Mutations in a minibinder against an eCIS core domain-containing protein

The target is an eCIS core domain-containing protein from Hahellaceae.

Target sequence: MVYSLDARRHCTPVQASFLGGPMTVRLLRPGRPLPEEVKTTLAPYIAEIDLQRARTHIGIPWYVYGKPCAFTFGHHIYFAPGRYDPESPNGIALIAHELKHVQQFREDGRAGMSANYLYQYAKGRMRRKGHYAAYLDIAYEEAARSLQARVAADLIS

Starting binder sequence: NSEEEEAEKLMKRVFERIPRIVSPAAIQKYMVAMDKIFEELHEGKIDEREAKEKLASVVKRIQ

Here is the predicted structure of the unmutated complex.
């Protein structure tokens, strides 16, 4: 599980018309595989099994708090409208960030990752950190941010 | 300090009871409730003991 929880707190909210379409909601659940060019680009960073099984969606689920740029649960990655950009370095780096969460869900299981994630968040908040500071200190988020930064740097250079 | 260590142990026990069937909607409800409780704690409206009690109650209700 990502924090809804994406580090990009200033993302555009999901539009009402997007949420109001029942067929749109239906289509978002199956998702689409990653483009082959993205899989090739990210192969040095992400295990093949995670590249192959990831499913992308446009639209953040209605129950997700905080209006994030992207949200991951299991092997499903949801992007806010306009935030899925598989052709730019920063867009590919965001995809890598979410793929790291797909890997973490696979390695720790849905229940295990969810429990550890919530525990680490609560621990930071008990230490008097604000919501965002506690979120940044979650080990899963640190790892995803580190990969994202590396991918962006490699692709821009 | 030992108070932080005891709080950490309690929080671990609370989160070990997260339901085996985990839905993303349930996890989001936990996060929203936790954020509200911690904001009250940081504002001084409740103390740590009351915050822990509220957290345990939220985990128990969301099954």
């Amino acid at each position: 599980m990502v924090y809804s929880l994406d580090a990009r707190r200033h993302c555009t909210p999901v539009q009402a018309s997007f949420l109001g379409g029942p067929m749109t909601v239906r289509l978002l659940r199956p998702g689409r595989p990653l483009p082959e060019e993205v899989k090739t680009t990210l192969a040095p960073y992400i295990a093949e099994i995670d590249l192959q099984r990831a499913r992308t969606h446009i639209g953040i689920p209605w129950y997700v708090y905080g209006k994030p740029c992207a949200f991951t649960f299991g092997h499903h990655i949801y992007f806010a409208p306009g935030r899925y950009d598989p052709e730019s370095p920063n867009g590919i780096a965001l995809i890598a960030h979410e793929l790291k969460h797909v890997q973490q869900f696979r390695e720790d299981g849905r229940a295990g990752m969810s429990a550890n994630y919530l525990y680490q968040y609560a621990k930071g908040r008990m230490r008097r950190k604000g919501h965002y500071a506690a979120y940044l200190d979650i080990a899963y988020e640190e790892a995803a941010r580190s990969l994202q930064a590396r991918v962006a740097a490699d692709l821009i250079s | 300090n030992s108070e932080e260590e005891e709080a950490e142990k309690l929080m671990k026990r609370v989160f070990e009871r997260i339901p085996r069937i985990v839905s993303p909607a349930a996890i989001q409800k936990y996060m929203v409730a936790m954020d509200k409780i911690f904001e009250e704690l940081h504002e001084g409206k409740i103390d740590e003991r009351e915050a822990k009690e509220k957290l345990a109650s939220v985990v128990k209700r969301i099954q």

Nothing here has been assayed; all structures and all effects on binding are model predictions.

Carrying p.Phe38Leu, the binder is predicted to be impaired in binding relative to the starting design, which remains the reference, the best design so far. Phe38, in the binder's second helix, lies against target Ala122, Arg125 and Met126. The variant cannot be placed reliably, so its contacts are unknown, but leucine may cover this patch less fully than a flat ring.

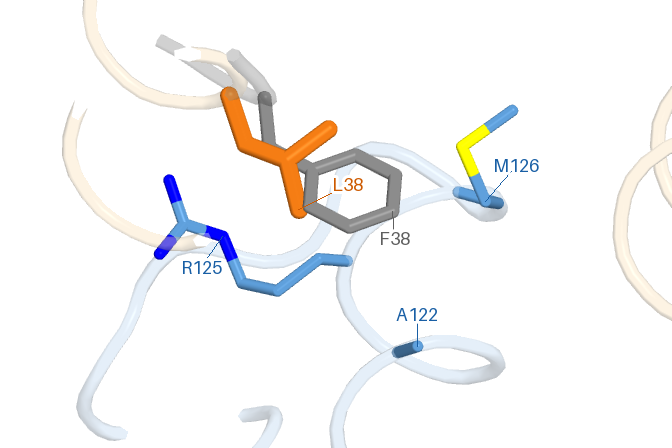
p.Phe38Leu beside target Ala122, Arg125 and Met126, with the old side chain gray, the new one orange and target residues blue. Only one of the repeated predictions is pictured each time, with dashes for its possible hydrogen bonds; the discussion ignores those that don't recur across predictions.

When p.Phe15Met + p.Pro24Met is modeled, the complex is destabilized. Phe15, in the binder's first helix, meets target Leu118, Tyr119 and Ala122, while Pro24, early in the second, meets target Tyr63 and Phe73. Flexible methionines may fit these sites less well than rings, although the variant's placement is uncertain and neither mutation is isolated.

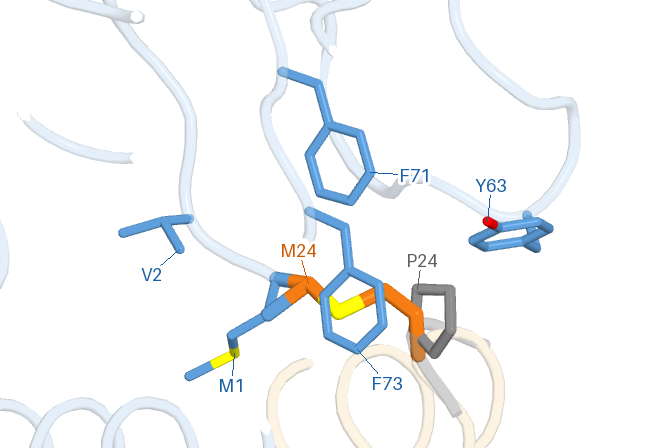
p.Pro24Met with target Tyr63, Phe71 and Phe73.

The combination p.Ile18Val + p.Glu39Asp + p.Glu48Asp is a predicted loss for binding. In the reference, loop residue Ile18 touches target Ala115, Glu39 forms a salt bridge with target Arg125, and Glu48, in the third helix, has no lasting partner. Each mutation shortens a side chain, but without a dependable model of the complex the cause stays open.

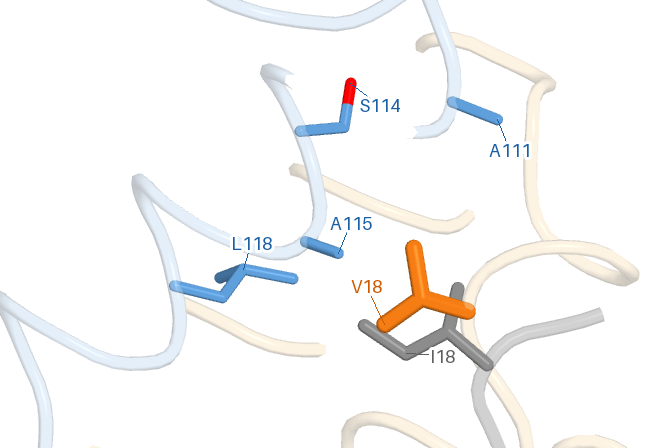
p.Ile18Val with target Ala111, Ser114, Ala115 and Leu118.

For p.Ala25Glu + p.Phe38Met, the prediction is a loss in affinity. Binder Ala25 rests against target Tyr63, and no trustworthy arrangement shows where glutamate would go. As in the leucine variant, the ring at position 38 is gone, which suggests a shared cause without establishing one.

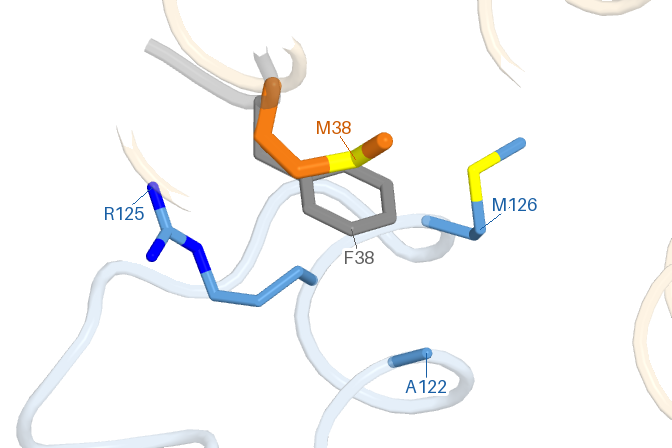
p.Phe38Met with target Ala122, Arg125 and Met126.

With p.Lys12Arg + p.Ile27Val + p.Glu48Gln, the binder is essentially unchanged in predicted binding, and the reference stands. Arg12 only grazes target Tyr119, which lysine lay against. Val27 keeps target Leu118 but loses Met1 and Ser114. Meanwhile, Gln48 reaches target Met126 and binder Glu4 pairs with target Arg127, so gains may offset losses.

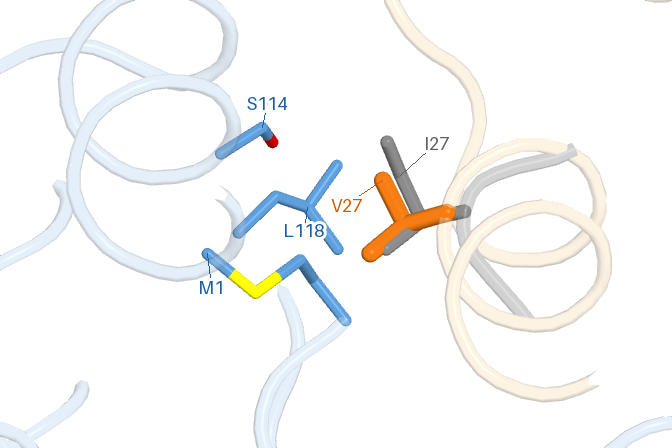
p.Ile27Val with target Met1, Ser114 and Leu118.

When p.Val22Ile is modeled, the complex is largely unaffected, and the mutation is not kept. This binder loop position touches target Ala111 with either side chain, so the extra carbon finds no new partner. The salt bridge from binder Glu4 to target Arg127 appears again, without evident benefit.

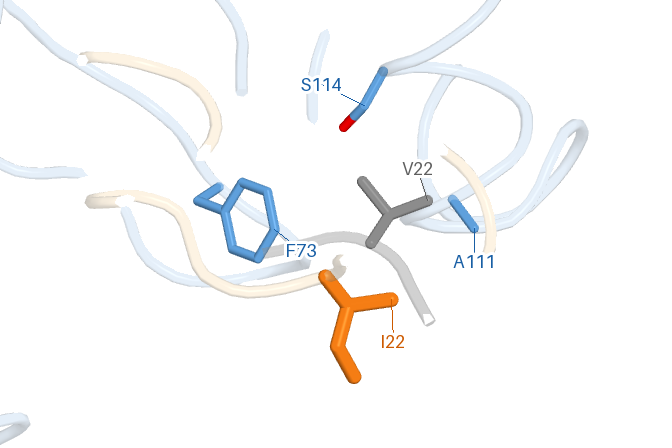
p.Val22Ile with target Phe73, Ala111 and Ser114.

The pair p.Glu8Lys + p.Phe15His is a computed loss for binding, and its position on the target is unresolved. Glu8, in the first helix, lies against target Lys123, which a lysine might repel. Histidine is smaller and more polar than Phe15 and may suit target Leu118 and Tyr119 less well. Either mutation could be responsible.

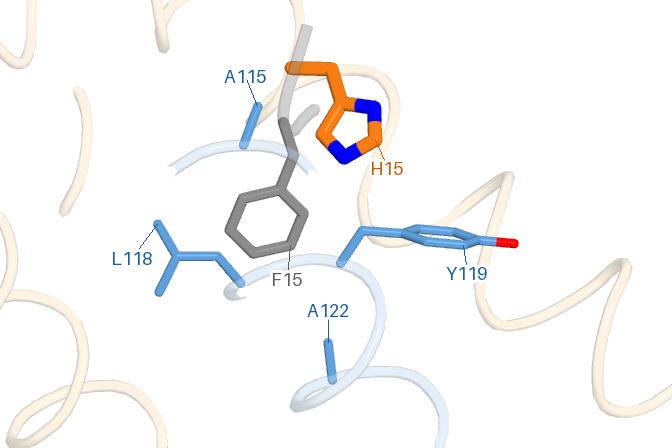
p.Phe15His with target Ala115, Leu118, Tyr119 and Ala122.

The prediction for p.Glu8Leu + p.Ala25Glu + p.Phe38Met is lower affinity. No reliable complex emerges, so the contacts that replace those of Glu8, Ala25 and Phe38 cannot be read. Adding leucine near target Lys123 does not rescue the other two mutations, though this says little about leucine alone.

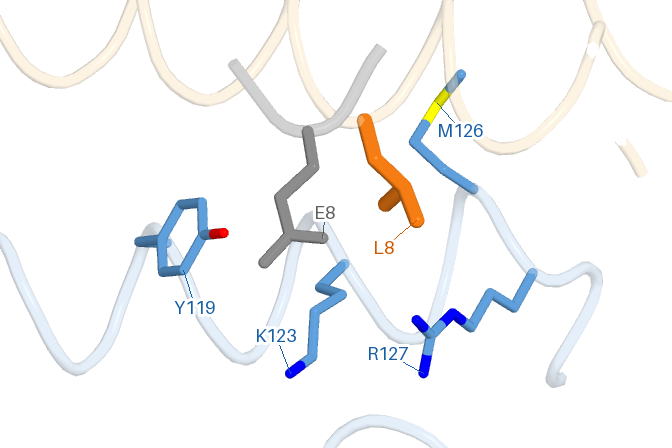
p.Glu8Leu with target Tyr119, Lys123, Met126 and Arg127.

Carrying p.Gln28Met + p.Phe38Ser, the binder is impaired in predicted binding. Gln28, in the second helix, touches target Tyr63 and Val64 and hydrogen-bonds to the backbone of target Tyr65. A methionine side chain cannot supply that bond, and serine removes most of the nonpolar surface at position 38. Both explanations are tentative because the variant's placement is uncertain.

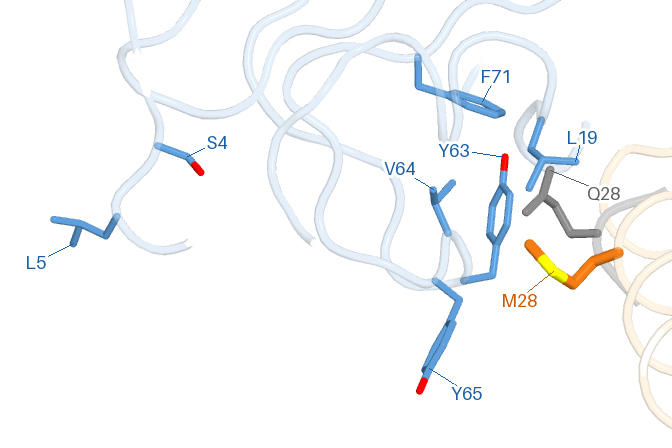
p.Gln28Met with target Tyr63, Val64 and Tyr65.

When p.Glu8Leu + p.Ile21Gly + p.Met31Tyr is modeled, the complex is greatly stabilized, and this variant becomes the reference. Where Glu8 met only target Lys123, leucine also contacts Tyr119, Ala122 and Met126. Met31, in the second helix, lay against target Leu118 and Tyr121; tyrosine meets the rings of target Tyr3, Tyr65, Tyr121 and His131. Loop position 21 has no steady contact before or after. Binder Ile18 gains target Ala111, while binder Met11 loses Tyr119. Broader nonpolar and aromatic packing plausibly explains the gain, but the credit cannot be divided.

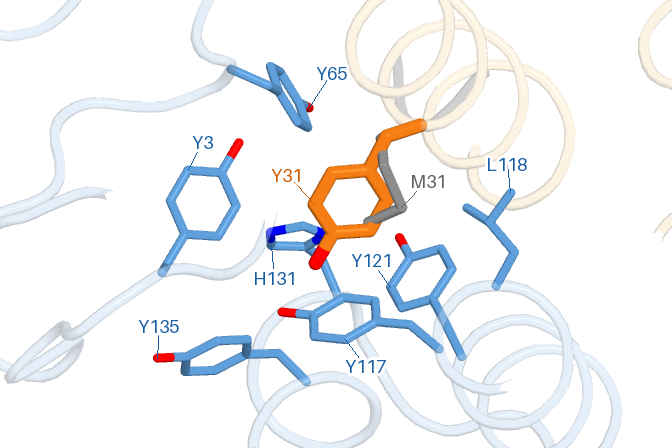
p.Met31Tyr with target Tyr3, Tyr65, Tyr121 and His131.

On this new reference, p.Pro24Lys is a large predicted loss for binding. Proline sits against target Tyr63 and Phe73, and the lysine variant has no well-defined placement. A long, charged side chain is probably hard to accommodate among these rings.

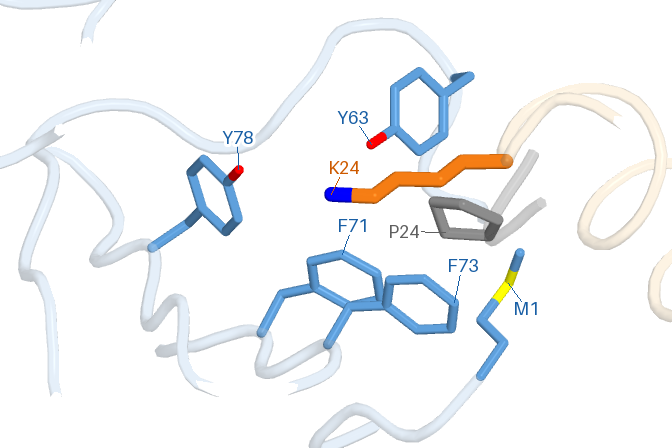
p.Pro24Lys with target Tyr63, Phe71 and Phe73.

For p.Leu8Glu + p.Tyr31Met, the prediction is a large loss in affinity. Glu8 only brushes target Tyr119 and Lys123, and Met31 returns to target Leu118 and Tyr121. Binder Asp35 also loses contact with target Tyr65 and His131, while binder Met11 and Lys52 gain Tyr119 and Met126, respectively. Since Gly21 remains, the earlier gain appears to require Leu8, Tyr31 or both.

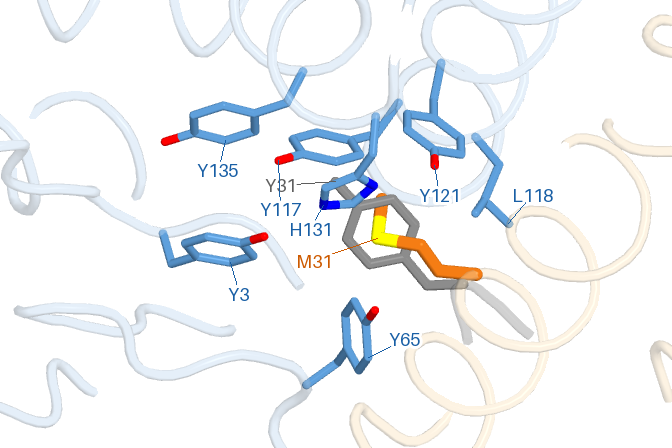
p.Tyr31Met with target Tyr3, Tyr65, Tyr121 and His131.

Carrying p.Ala25Glu, the binder is improved in predicted binding and becomes the reference. Glutamate keeps alanine's contact with target Tyr63 and extends to Trp62, perhaps laying its carbon chain along this aromatic loop. Binder Tyr31 also gains a hydrogen bond to target Tyr3. This points to p.Phe38Met as the liability in the earlier variants containing Glu25, although their background differs.

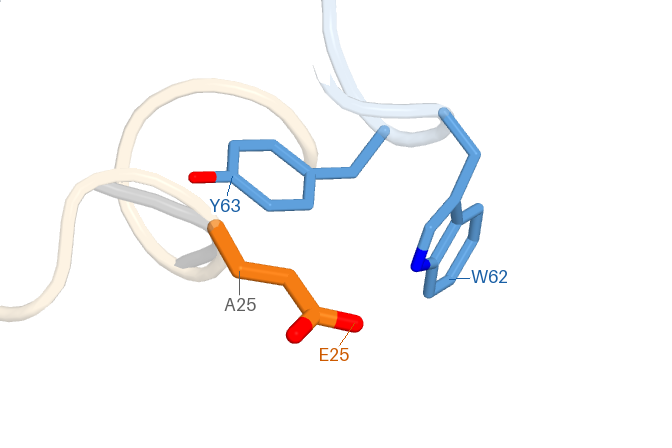
p.Ala25Glu with target Trp62 and Tyr63.

When p.Leu8Glu + p.Val22Ser is modeled, the complex is destabilized. Glu8 forms a salt bridge with target Lys123 but gives up leucine's contacts with Tyr119 and Met126. Ser22 loses target Ala111 and only skims Phe73, and several other contacts shift. The new charge pair apparently does not repay the nonpolar contact lost across the two sites.

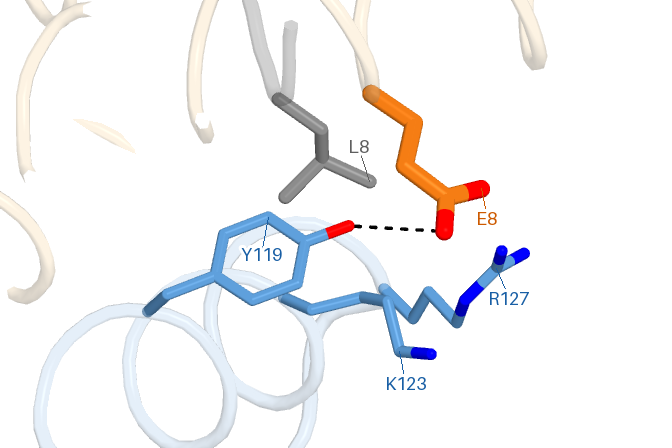
p.Leu8Glu with target Tyr119, Lys123 and Arg127, the old binder being superimposed on the new pose.

The pair p.Pro24Ala + p.Met34Val is a predicted gain for binding and is carried forward. Ala24 retains target Tyr63 and Phe73 and adds Phe71, perhaps because a small side chain lets the helix settle closer. Val34 keeps target Tyr121 but loses Ala122. Binder Asp35 gains a hydrogen bond to target Tyr121 and binder Glu4 pairs with target Arg127, while some packing is lost, including binder Ile27 against target Leu118. Neither mutation is tested alone.

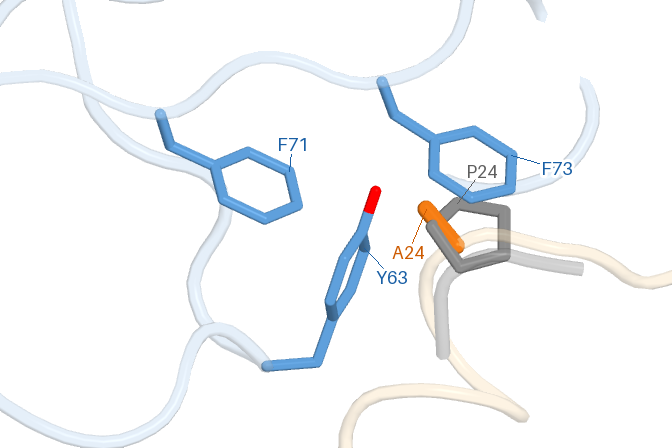
p.Pro24Ala with target Tyr63, Phe71 and Phe73.

The prediction for p.Ile27Phe + p.Asp35Ser + p.Glu39Asp is higher affinity, and all three enter the reference. Ile27 touches only target Ser114 at this stage, whereas phenylalanine also reaches Met1, Phe73, Tyr117 and Leu118. Ser35 keeps the hydrogen bond to target Tyr121 but gives up aspartate's bond to Tyr65 and salt bridge with Arg125. Asp39 preserves its own bridge to target Arg125, and binder His42 gains a hydrogen bond to that arginine. Filling the hydrophobic site at position 27 is a plausible source of the gain, but it is not isolated.

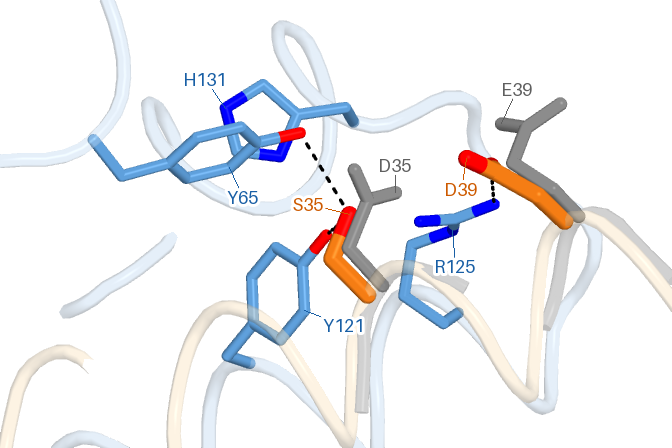
p.Asp35Ser + p.Glu39Asp with target Tyr65, Tyr121, Arg125 and His131.

With p.Gln28Asn + p.Val32Ala, the binder is about unchanged in predicted binding, and neither mutation is kept. Asn28 preserves glutamine's contacts with target Tyr63, Val64, Phe71 and the Tyr65 backbone, and adds a hydrogen bond to target Tyr3. Ala32, like valine, touches target Tyr65. Both shorter side chains seem adequate, and the extra bond brings no net advantage.

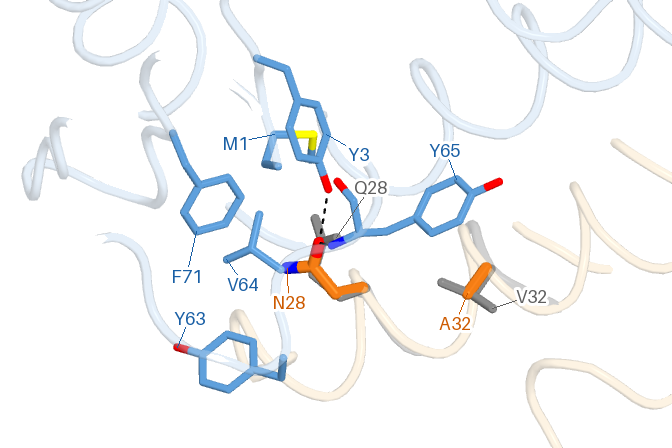
p.Gln28Asn + p.Val32Ala with target Tyr3, Tyr63, Val64, Tyr65 and Phe71.

When p.Phe15Met + p.Ile18Trp + p.Phe38Glu is modeled, the complex is strongly destabilized, with no credible arrangement of the partners. The variant removes the binder rings facing target Leu118 and Tyr119 and target Ala122 and Met126, replacing the latter ring with a charge. Tryptophan may also be too bulky where Ile18 meets target Ala111, Ser114 and Ala115. The individual contributions are unknown.

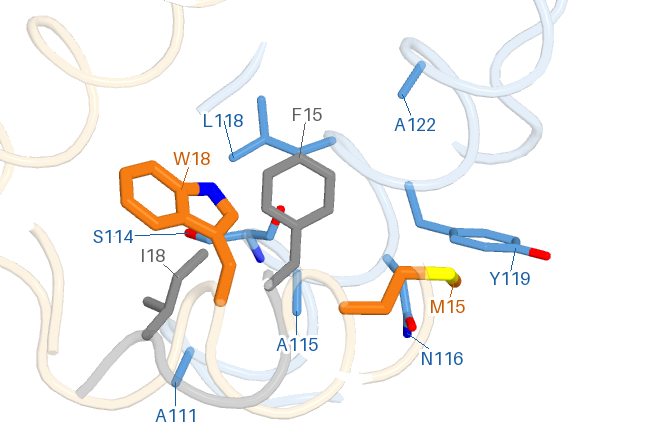
p.Ile18Trp + p.Phe15Met with target Ala111, Ser114, Ala115, Leu118 and Tyr119, the variant being superimposed on the earlier design's pose.

The best design overall carries p.Glu8Leu + p.Ile21Gly + p.Pro24Ala + p.Ala25Glu + p.Ile27Phe + p.Met31Tyr + p.Met34Val + p.Asp35Ser + p.Glu39Asp. It is predicted to bind far better than the starting design, and its interface is modeled with confidence.

Final binder sequence: NSEEEEALKLMKRVFERIPRGVSAEAFQKYYVAVSKIFDELHEGKIDEREAKEKLASVVKRIQ

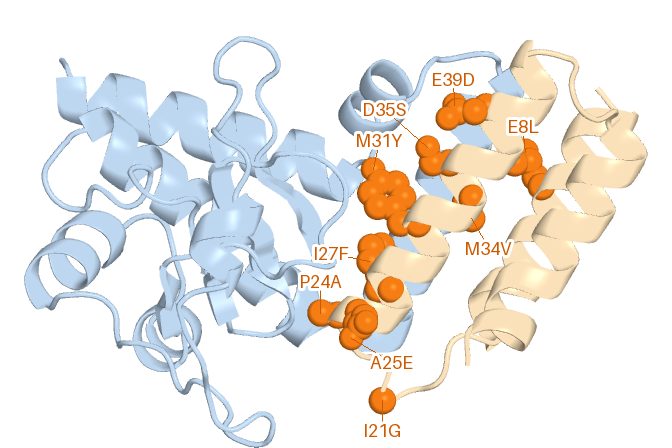
The final complex, with the target pale blue, the binder pale orange and side chains that differ from the start as orange spheres.

The predictions favor broad nonpolar coverage of the target's helical surface from Ala111 to Met126, supplied by binder Leu8, Phe15, Ile18, Val22 and Phe38. They also favor aromatic residues at binder position 27, between target Phe73, Tyr117 and Leu118, and at position 31, among target Tyr3, Tyr121 and His131. Beside the target's aromatic loop and strand, they favor a small residue at 24, glutamate at 25, and an amide at 28 that can bond to the Tyr65 backbone. Polar support comes from binder Ser35 with target Tyr121, and from binder Asp39 and His42 with target Arg125.

The predictions disfavor replacing binder Phe38 or Phe15, placing long side chains at 24, and trading nonpolar contact at 8 and 22 for polar groups. Only p.Phe38Leu, p.Pro24Lys and p.Ala25Glu change predicted binding as single mutations, so the other preferences are inferred from combinations and modeled contacts.